# Designing a nanobody against a Nif11-like leader peptide

An arginine, with its long aliphatic stem and charged tip, projects from a helix at the site we study here. It belongs to a Nif11-like leader peptide family natural product from an unclassified Synechococcus, possibly represented by just one domain.

Target sequence: MQAVPSAPGLMAPERTVHTSLDDLHALQRLASHDPVFAQALKNTGSTHAAASLAARHGLHVSAESLWRNRGRHGLPTWRG

Starting nanobody: QVQLQESGGGLVQAGGSLRLSCAASGSGIRINFMDWDRQAPGKQRELVATITSDGTIKYADSVKGRFTISRDNAKNTVYLQMNSLKPEDTAVYYCNAGIRIGGEYLIFYWGQGTQVTVSS

This is the structural model for those sequences.
Amino acid sequence: MQAVPSAPGLMAPERTVHTSLDDLHALQRLASHDPVFAQALKNTGSTHAAASLAARHGLHVSAESLWRNRGRHGLPTWRG
Amino acid sequence: QVQLQESGGGLVQAGGSLRLSCAASGSGIRINFMDWDRQAPGKQRELVATITSDGTIKYADSVKGRFTISRDNAKNTVYLQMNSLKPEDTAVYYCNAGIRIGGEYLIFYWGQGTQVTVSS
Repeated sequence: MQAVPSAPGLMAPERTVHTSLDDLHALQRLASHDPVFAQALKNTGSTHAAASLAARHGLHVSAESLWRNRGRHGLPTWRG
Repeated sequence: QVQLQESGGGLVQAGGSLRLSCAASGSGIRINFMDWDRQAPGKQRELVATITSDGTIKYADSVKGRFTISRDNAKNTVYLQMNSLKPEDTAVYYCNAGIRIGGEYLIFYWGQGTQVTVSS
């Protein structure tokens, strides 16, 4: 189901939304194709550092999303 | 600045064909990988096809045998040929890519989407 239903005649953008899950999958895709990025991600000491690293690579993933998914989707198991 | 531009969407009858294009703008860029995703109303976004610079190609099971992904490196463009279209293929199709600029880090870019509508 769309996150936000559109009414007829509404001028809002229709195709610009991606979810936090979409961002996590994109992060996994990037790590799978860039061994340097993958190693850098493993070397982060916190989810905030990991979020900052992701942003430098065009991905806007919150520290909370990384924390909730730690050890999933190929993500490291940060302690904070 | 890099942008991805999808094109080729439209309305087509079931059994028909469409060819989507995703062109990457920018000087000194190389597409390392490109995905075609799609999202139908009320559904989660799903991977349709992917192509990588080493030539590796993967498809979702629902499109195998009907869709073909290919690339033209000279134009920095990737294509999705969609044959034997079904109403279930109706969705917004997005290209997303990992792109290097001048040998820098691989950077992820989102496309804006192009609508594909398959009428029964």

All structures and binding effects here are model predictions, and experiments might show otherwise. Residues are numbered sequentially along each chain, without an antibody numbering scheme.

At the start, the arginine, target R29, forms a salt bridge with binder D35. The binder's CDR3 lies against target H57, and its framework W110 rests on target H18, D22, D23 and A26. Every mutation is in the binder. Each mutant is made from, and compared with, the working design, meaning the best one so far.

## 1. I107L

For the I107L mutant, the predicted strength of binding shrinks sharply. I107, in CDR3, lies against target H57, but with leucine no reliable pose emerges. Leucine is just as hydrophobic and only branches differently, so the contacts leave this loss unexplained.

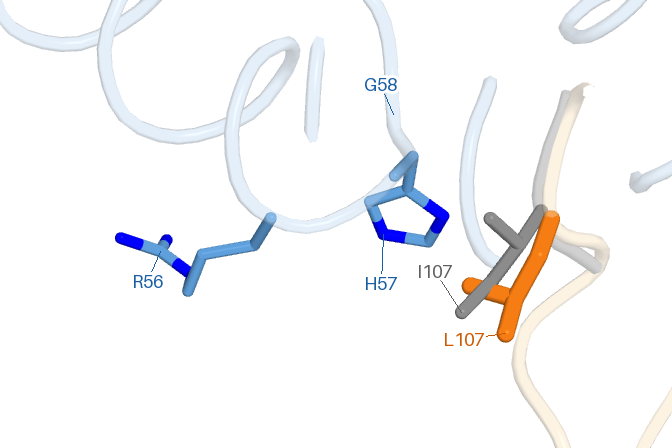
I107L overlaid on the earlier pose near target H57, with the old side chain gray, the new one orange and target residues blue. In every panel, a dashed line is a polar contact in that particular model; the text goes by what most predictions agree on, which may be fewer bonds.

## 2. L106F and F108P

Mutant L106F/F108P is predicted to be affinity-lowering. In CDR3, L106 touches target L30, H33 and D34, while F108 covers target A26 and L59 and pairs its backbone with target H57. The mutant has no dependable pose. Proline lacks an amide hydrogen and may disrupt that pairing, though the bulkier F106 could also contribute.

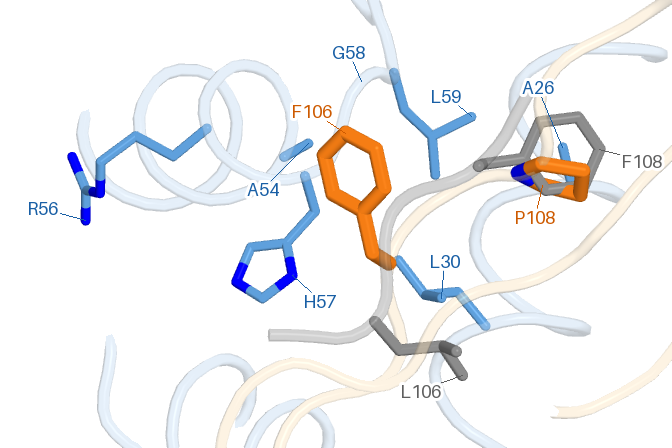
L106F and F108P overlaid on the earlier pose, with target A26, L30, H57 and L59.

## 3. F33P and L106I

Once F33P and L106I are introduced, the modelled interaction weakens greatly. F33, in CDR1, spreads its ring over target R29, L30 and H33, and L106 shares the latter residues. The mutant cannot be placed with confidence. Losing the ring is a plausible cause, but we cannot separate it from the new branching at 106.

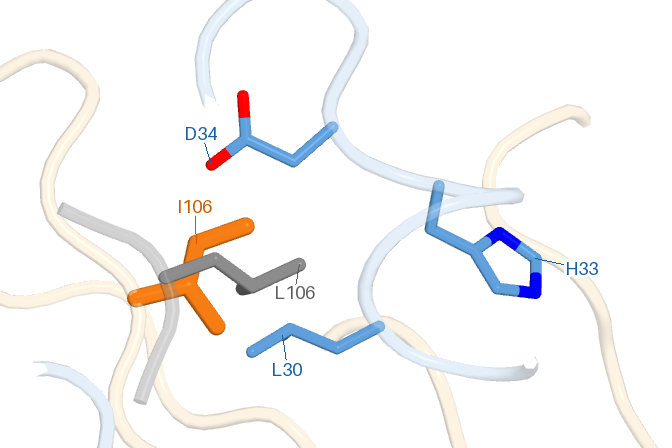
L106I overlaid on the earlier pose, beside target L30, H33 and D34.

## 4. L106S and F108Y

Computed for L106S with F108Y: tighter binding to the target. Serine gives up leucine's packing but hydrogen-bonds to target D34 through both side chain and backbone, and keeps the backbone bond to target H57. Y108 preserves phenylalanine's contacts. The pose shifts, and binder W110 reaches target L59.

A small hydroxyl plausibly suits the neighboring carboxylate better than leucine does, although neither mutation is tested alone. Both enter the working design.

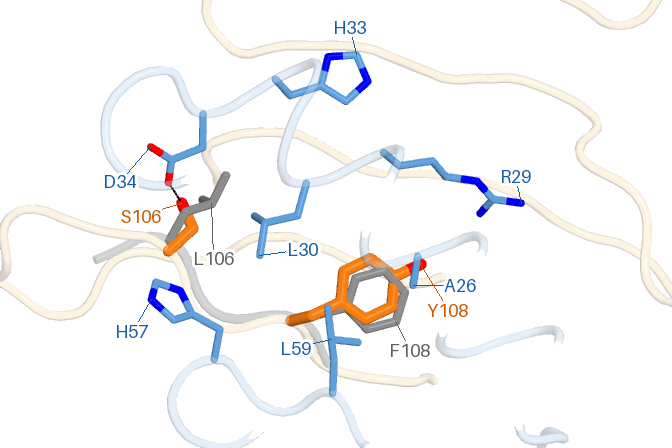
L106S and F108Y among target A26, D34, H57 and L59.

## 5. D35Q

The binder with D35Q is expected to bind far less avidly than the working design. D35, in CDR1, forms a salt bridge with target R29, which neutral glutamine only grazes. As the pose moves, binder D37 loses its own salt bridge to that arginine, binder T52 leaves target H33, and binder S106 loses its backbone bond to target H57. The negative charge appears to anchor the arrangement.

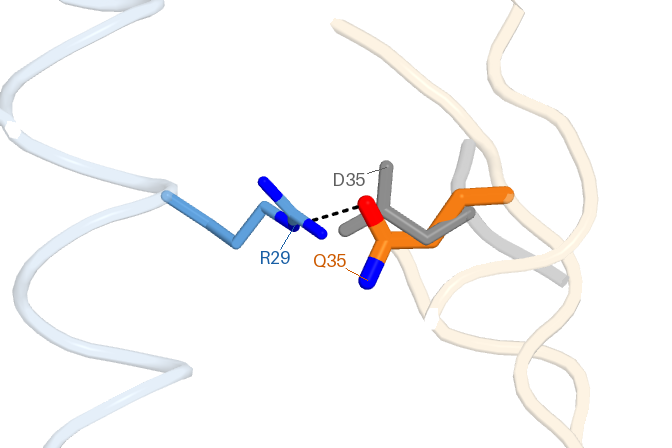
D35Q beside target R29, with the old binder overlaid on the new pose.

## 6. T52L and Y108F

With T52L and Y108F, predicted binding strength falls steeply. Leucine at 52, in CDR2, still touches target H33. In a shifted pose, F108 keeps target A26 but trades target L59 and the H57 backbone pairing for R29 and L30. Binder R45 also loses its salt bridge to target D22, and binder I107 leaves H57. Either added bulk or the missing hydroxyl could drive the rearrangement.

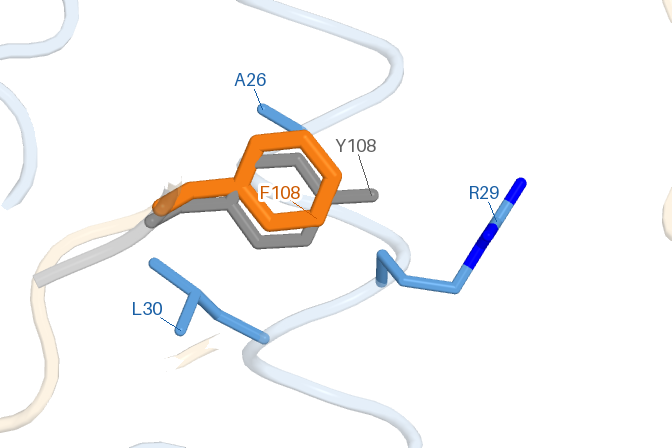
Y108F near target A26, R29 and L30, with the old binder overlaid on the new pose.

## 7. Y108N

Mutant Y108N is classed by the prediction as affinity-lowering. Asparagine keeps the backbone pairing with target H57 and the contact with L59, but no longer covers A26. Binder W110 leaves target L59 and swaps packing on D23 for a hydrogen bond, while binder R45 meets target H18. A short polar side chain probably covers this nonpolar patch less well than a ring.

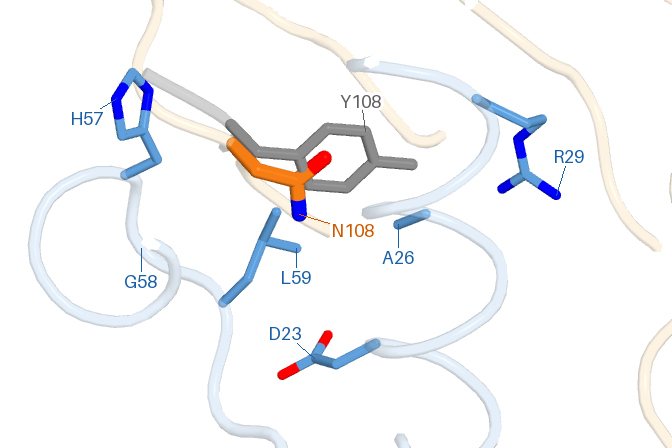
Y108N with target A26, H57 and L59.

## 8. I107R and Y108L

Once I107R and Y108L are introduced, the predicted interaction weakens severely. No trustworthy pose remains. The pair puts a charge where isoleucine meets target H57 and removes the ring from target A26 and L59, and either change might be responsible.

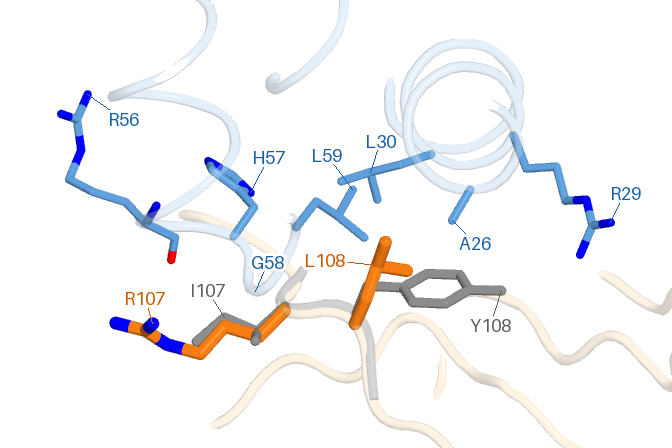
I107R and Y108L overlaid on the earlier pose, near target A26, H57 and L59.

## 9. N32S

Computed for N32S: much weaker binding. N32, in CDR1, only brushes target H33 and D34, and the shorter serine makes no lasting contact. So small a change in contacts does not explain so large an effect.

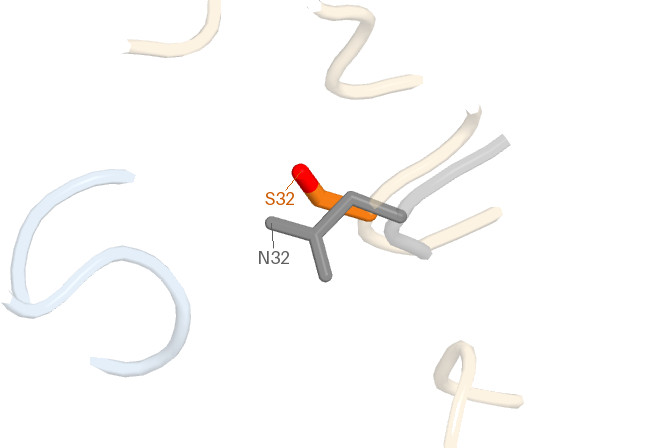
N32S with the old binder overlaid on the new pose and no target residue close enough to draw.

## 10. I107L

The binder with I107L should, by prediction, bind more avidly than the working design. Leucine still lies against target H57, but its surroundings adjust. Binder Y105 gains target V36 and F37, and binder F33 gains target R29. Meanwhile, binder S106 and Y108 lose their backbone bonds to H57, and Y108 leaves target L59.

The new packing apparently outweighs those losses, and L107 is carried forward. This same mutation fares badly in mutant 1, before S106 and Y108 are present, so its value seems to depend on its neighbors.

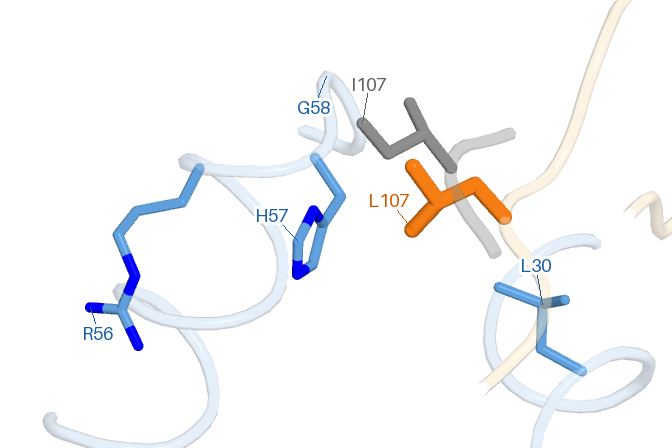
I107L beside target L30, R56 and H57.

## 11. Y105L and L107M

For the Y105L/L107M mutant, predicted binding strength drops. Y105, in CDR3, covers target V36, F37 and A40 and hydrogen-bonds to H57. Leucine keeps the packing but cannot make that bond, while M107 stays against H57. Binder R100 gains a salt bridge to target D34, but backbone-mediated bonds from binder N32 to target H33 and from binder S106 to D34 disappear.

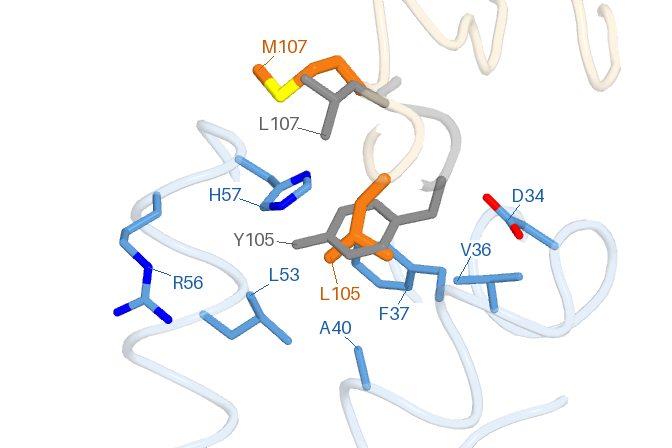
Y105L and L107M near target V36, F37, A40 and H57.

## 12. N96Y and Y105A

Mutant N96Y/Y105A is predicted to be strongly affinity-lowering. N96, at the base of CDR3, scarcely reaches target R29, whereas Y105 has extensive contacts. No convincing pose is found. Alanine probably leaves target V36, F37 and A40 uncovered, and tyrosine at 96 may add crowding.

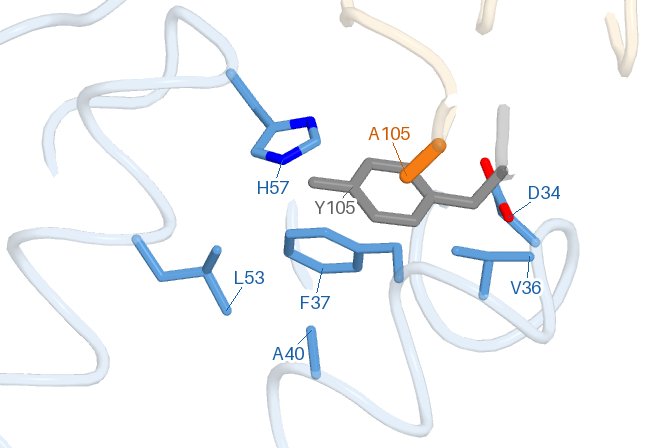
Y105A facing target V36, F37, A40 and H57.

## 13. Y105L

Once Y105L is introduced alone, the modelled interaction weakens markedly. Leucine touches target V36, F37, A40 and H57, but the hydrogen bond to H57 is gone, as are the N32 and S106 bonds lost in mutant 11. Hydrophobic contact alone seems insufficient here. The milder loss in mutant 11 suggests that M107 partly compensates.

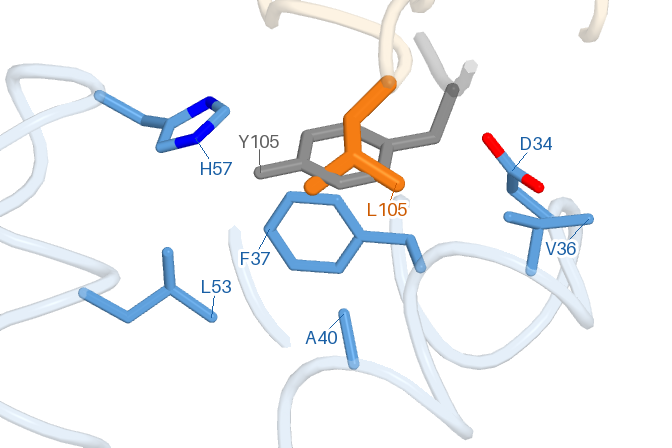
Y105L against target V36, F37, A40 and H57.

## 14. T52N and Y108D

Computed for T52N with Y108D: far weaker binding. In the working design, Y108 now rests on target A26, R29 and L30 and hydrogen-bonds to R29, while T52 touches target H33. The mutant yields no reliable pose. Even near an arginine, aspartate may be a poor substitute for a ring, though T52N could share the blame.

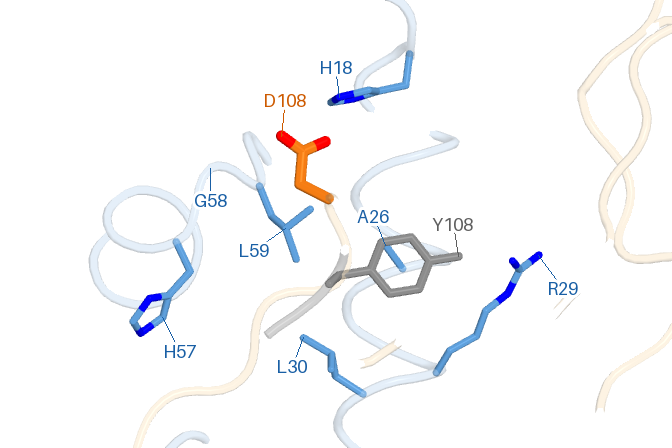
Y108D overlaid on the earlier pose, near target A26, R29 and L30.

## 15. E104V and Y108L

The binder with E104V and Y108L is expected to bind much less avidly than the working design. E104, in CDR3, only skims target V36, while leucine at 108 removes the ring and hydroxyl that engage target R29. The pose becomes uncertain. This echoes mutant 8, but Y108L is again not isolated.

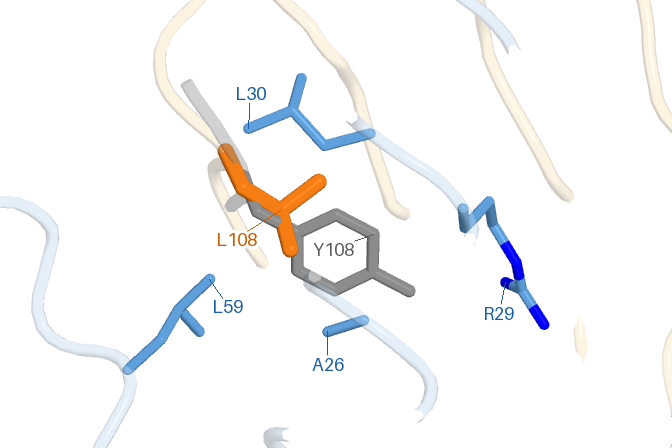
Y108L with target A26, R29, L30 and L59.

## 16. T52S and D54G

For the T52S/D54G mutant, predicted binding strength holds roughly steady. Serine lacks threonine's methyl group and loosens the contact with target H33, and position 54 has no stable target contact before or after. This edge of CDR2 seems to tolerate trimming. The working design is unchanged.

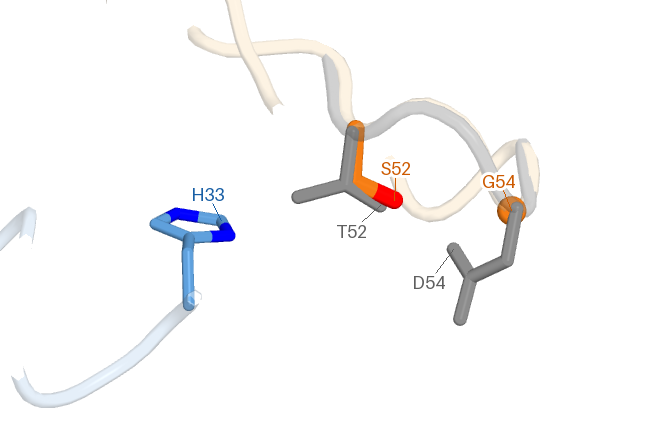
T52S and D54G near target H33.

## 17. D35E and T50L

Mutant D35E/T50L is predicted to be affinity-enhancing. Glutamate keeps the packing and salt bridge with target R29, in contrast to the similarly sized but neutral glutamine of mutant 5. In CDR2, T50 hardly reaches target H33, whereas leucine lies against both H33 and R29. Binder Y108 gives up its contacts with that arginine.

Retained charge plus added nonpolar contact plausibly explains the gain, though we cannot divide the credit. Both mutations join the working design.

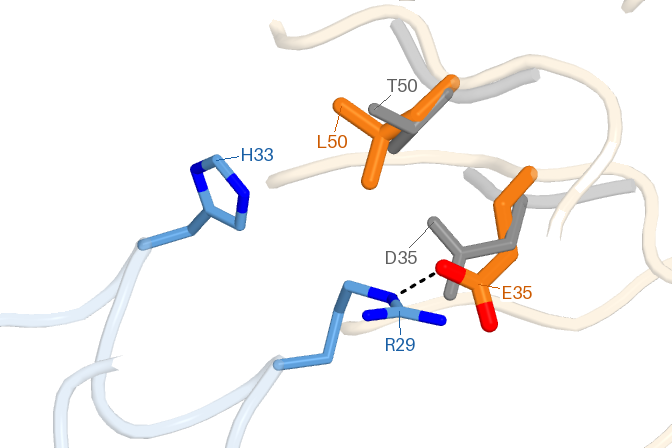
D35E and T50L beside target R29 and H33.

## 18. Y105L

Once Y105L is introduced into this background, the predicted interaction weakens substantially. Leucine again keeps the packing on target V36, F37, A40 and H57 without the hydrogen bond. Binder N32 loses its bond to the target H33 backbone, binder R45 its packing on target D22, and binder L50 its contact with target R29. Binder Y108 regains R29, apparently to little avail.

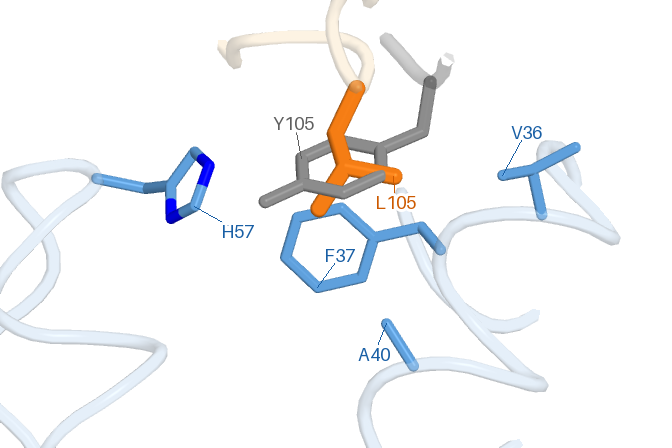
Y105L near target V36, F37, A40 and H57, with the old binder overlaid on the new pose.

## What this target wants from a binder

The best design overall is mutant 17, carrying D35E, T50L, L106S, I107L and F108Y. Its interface is modelled with confidence, and it is predicted to bind far better than the starting nanobody.

Final sequence: QVQLQESGGGLVQAGGSLRLSCAASGSGIRINFMEWDRQAPGKQRELVALITSDGTIKYADSVKGRFTISRDNAKNTVYLQMNSLKPEDTAVYYCNAGIRIGGEYSLYYWGQGTQVTVSS

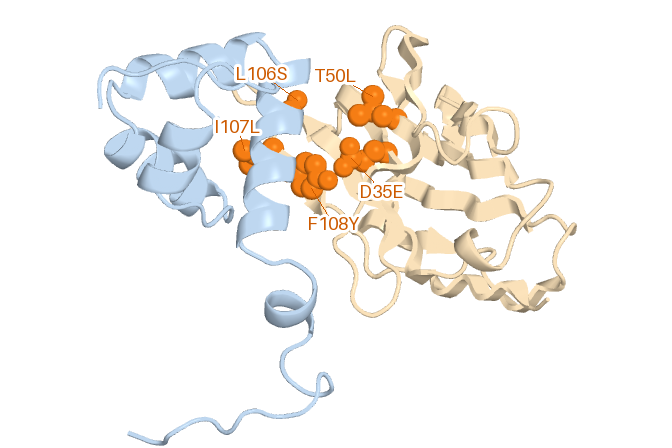
The final complex, with the target pale blue, the binder pale orange and side chains changed from the start as orange spheres.

Around target R29, the predictions favor an acid at binder position 35, flanked by nonpolar side chains such as F33 and L50. In CDR3, they favor tyrosine at 105, which both covers target V36, F37 and A40 and hydrogen-bonds to H57. They also favor serine at 106 facing target D34, together with an aromatic ring at 108 over target A26 and L30. Leucine at 107 is preferred against H57 once those neighbors are in place.

Binder N32, which bonds to the target H33 backbone, is worth keeping. Framework R45 and W110 complete the modelled interface around target D22, although neither is mutated here.

The predictions disfavor neutralizing position 35, shortening N32, and replacing the ring at 105 or 108. Prolines at 33 and 108 also appear unfavorable, though each is seen only alongside another mutation.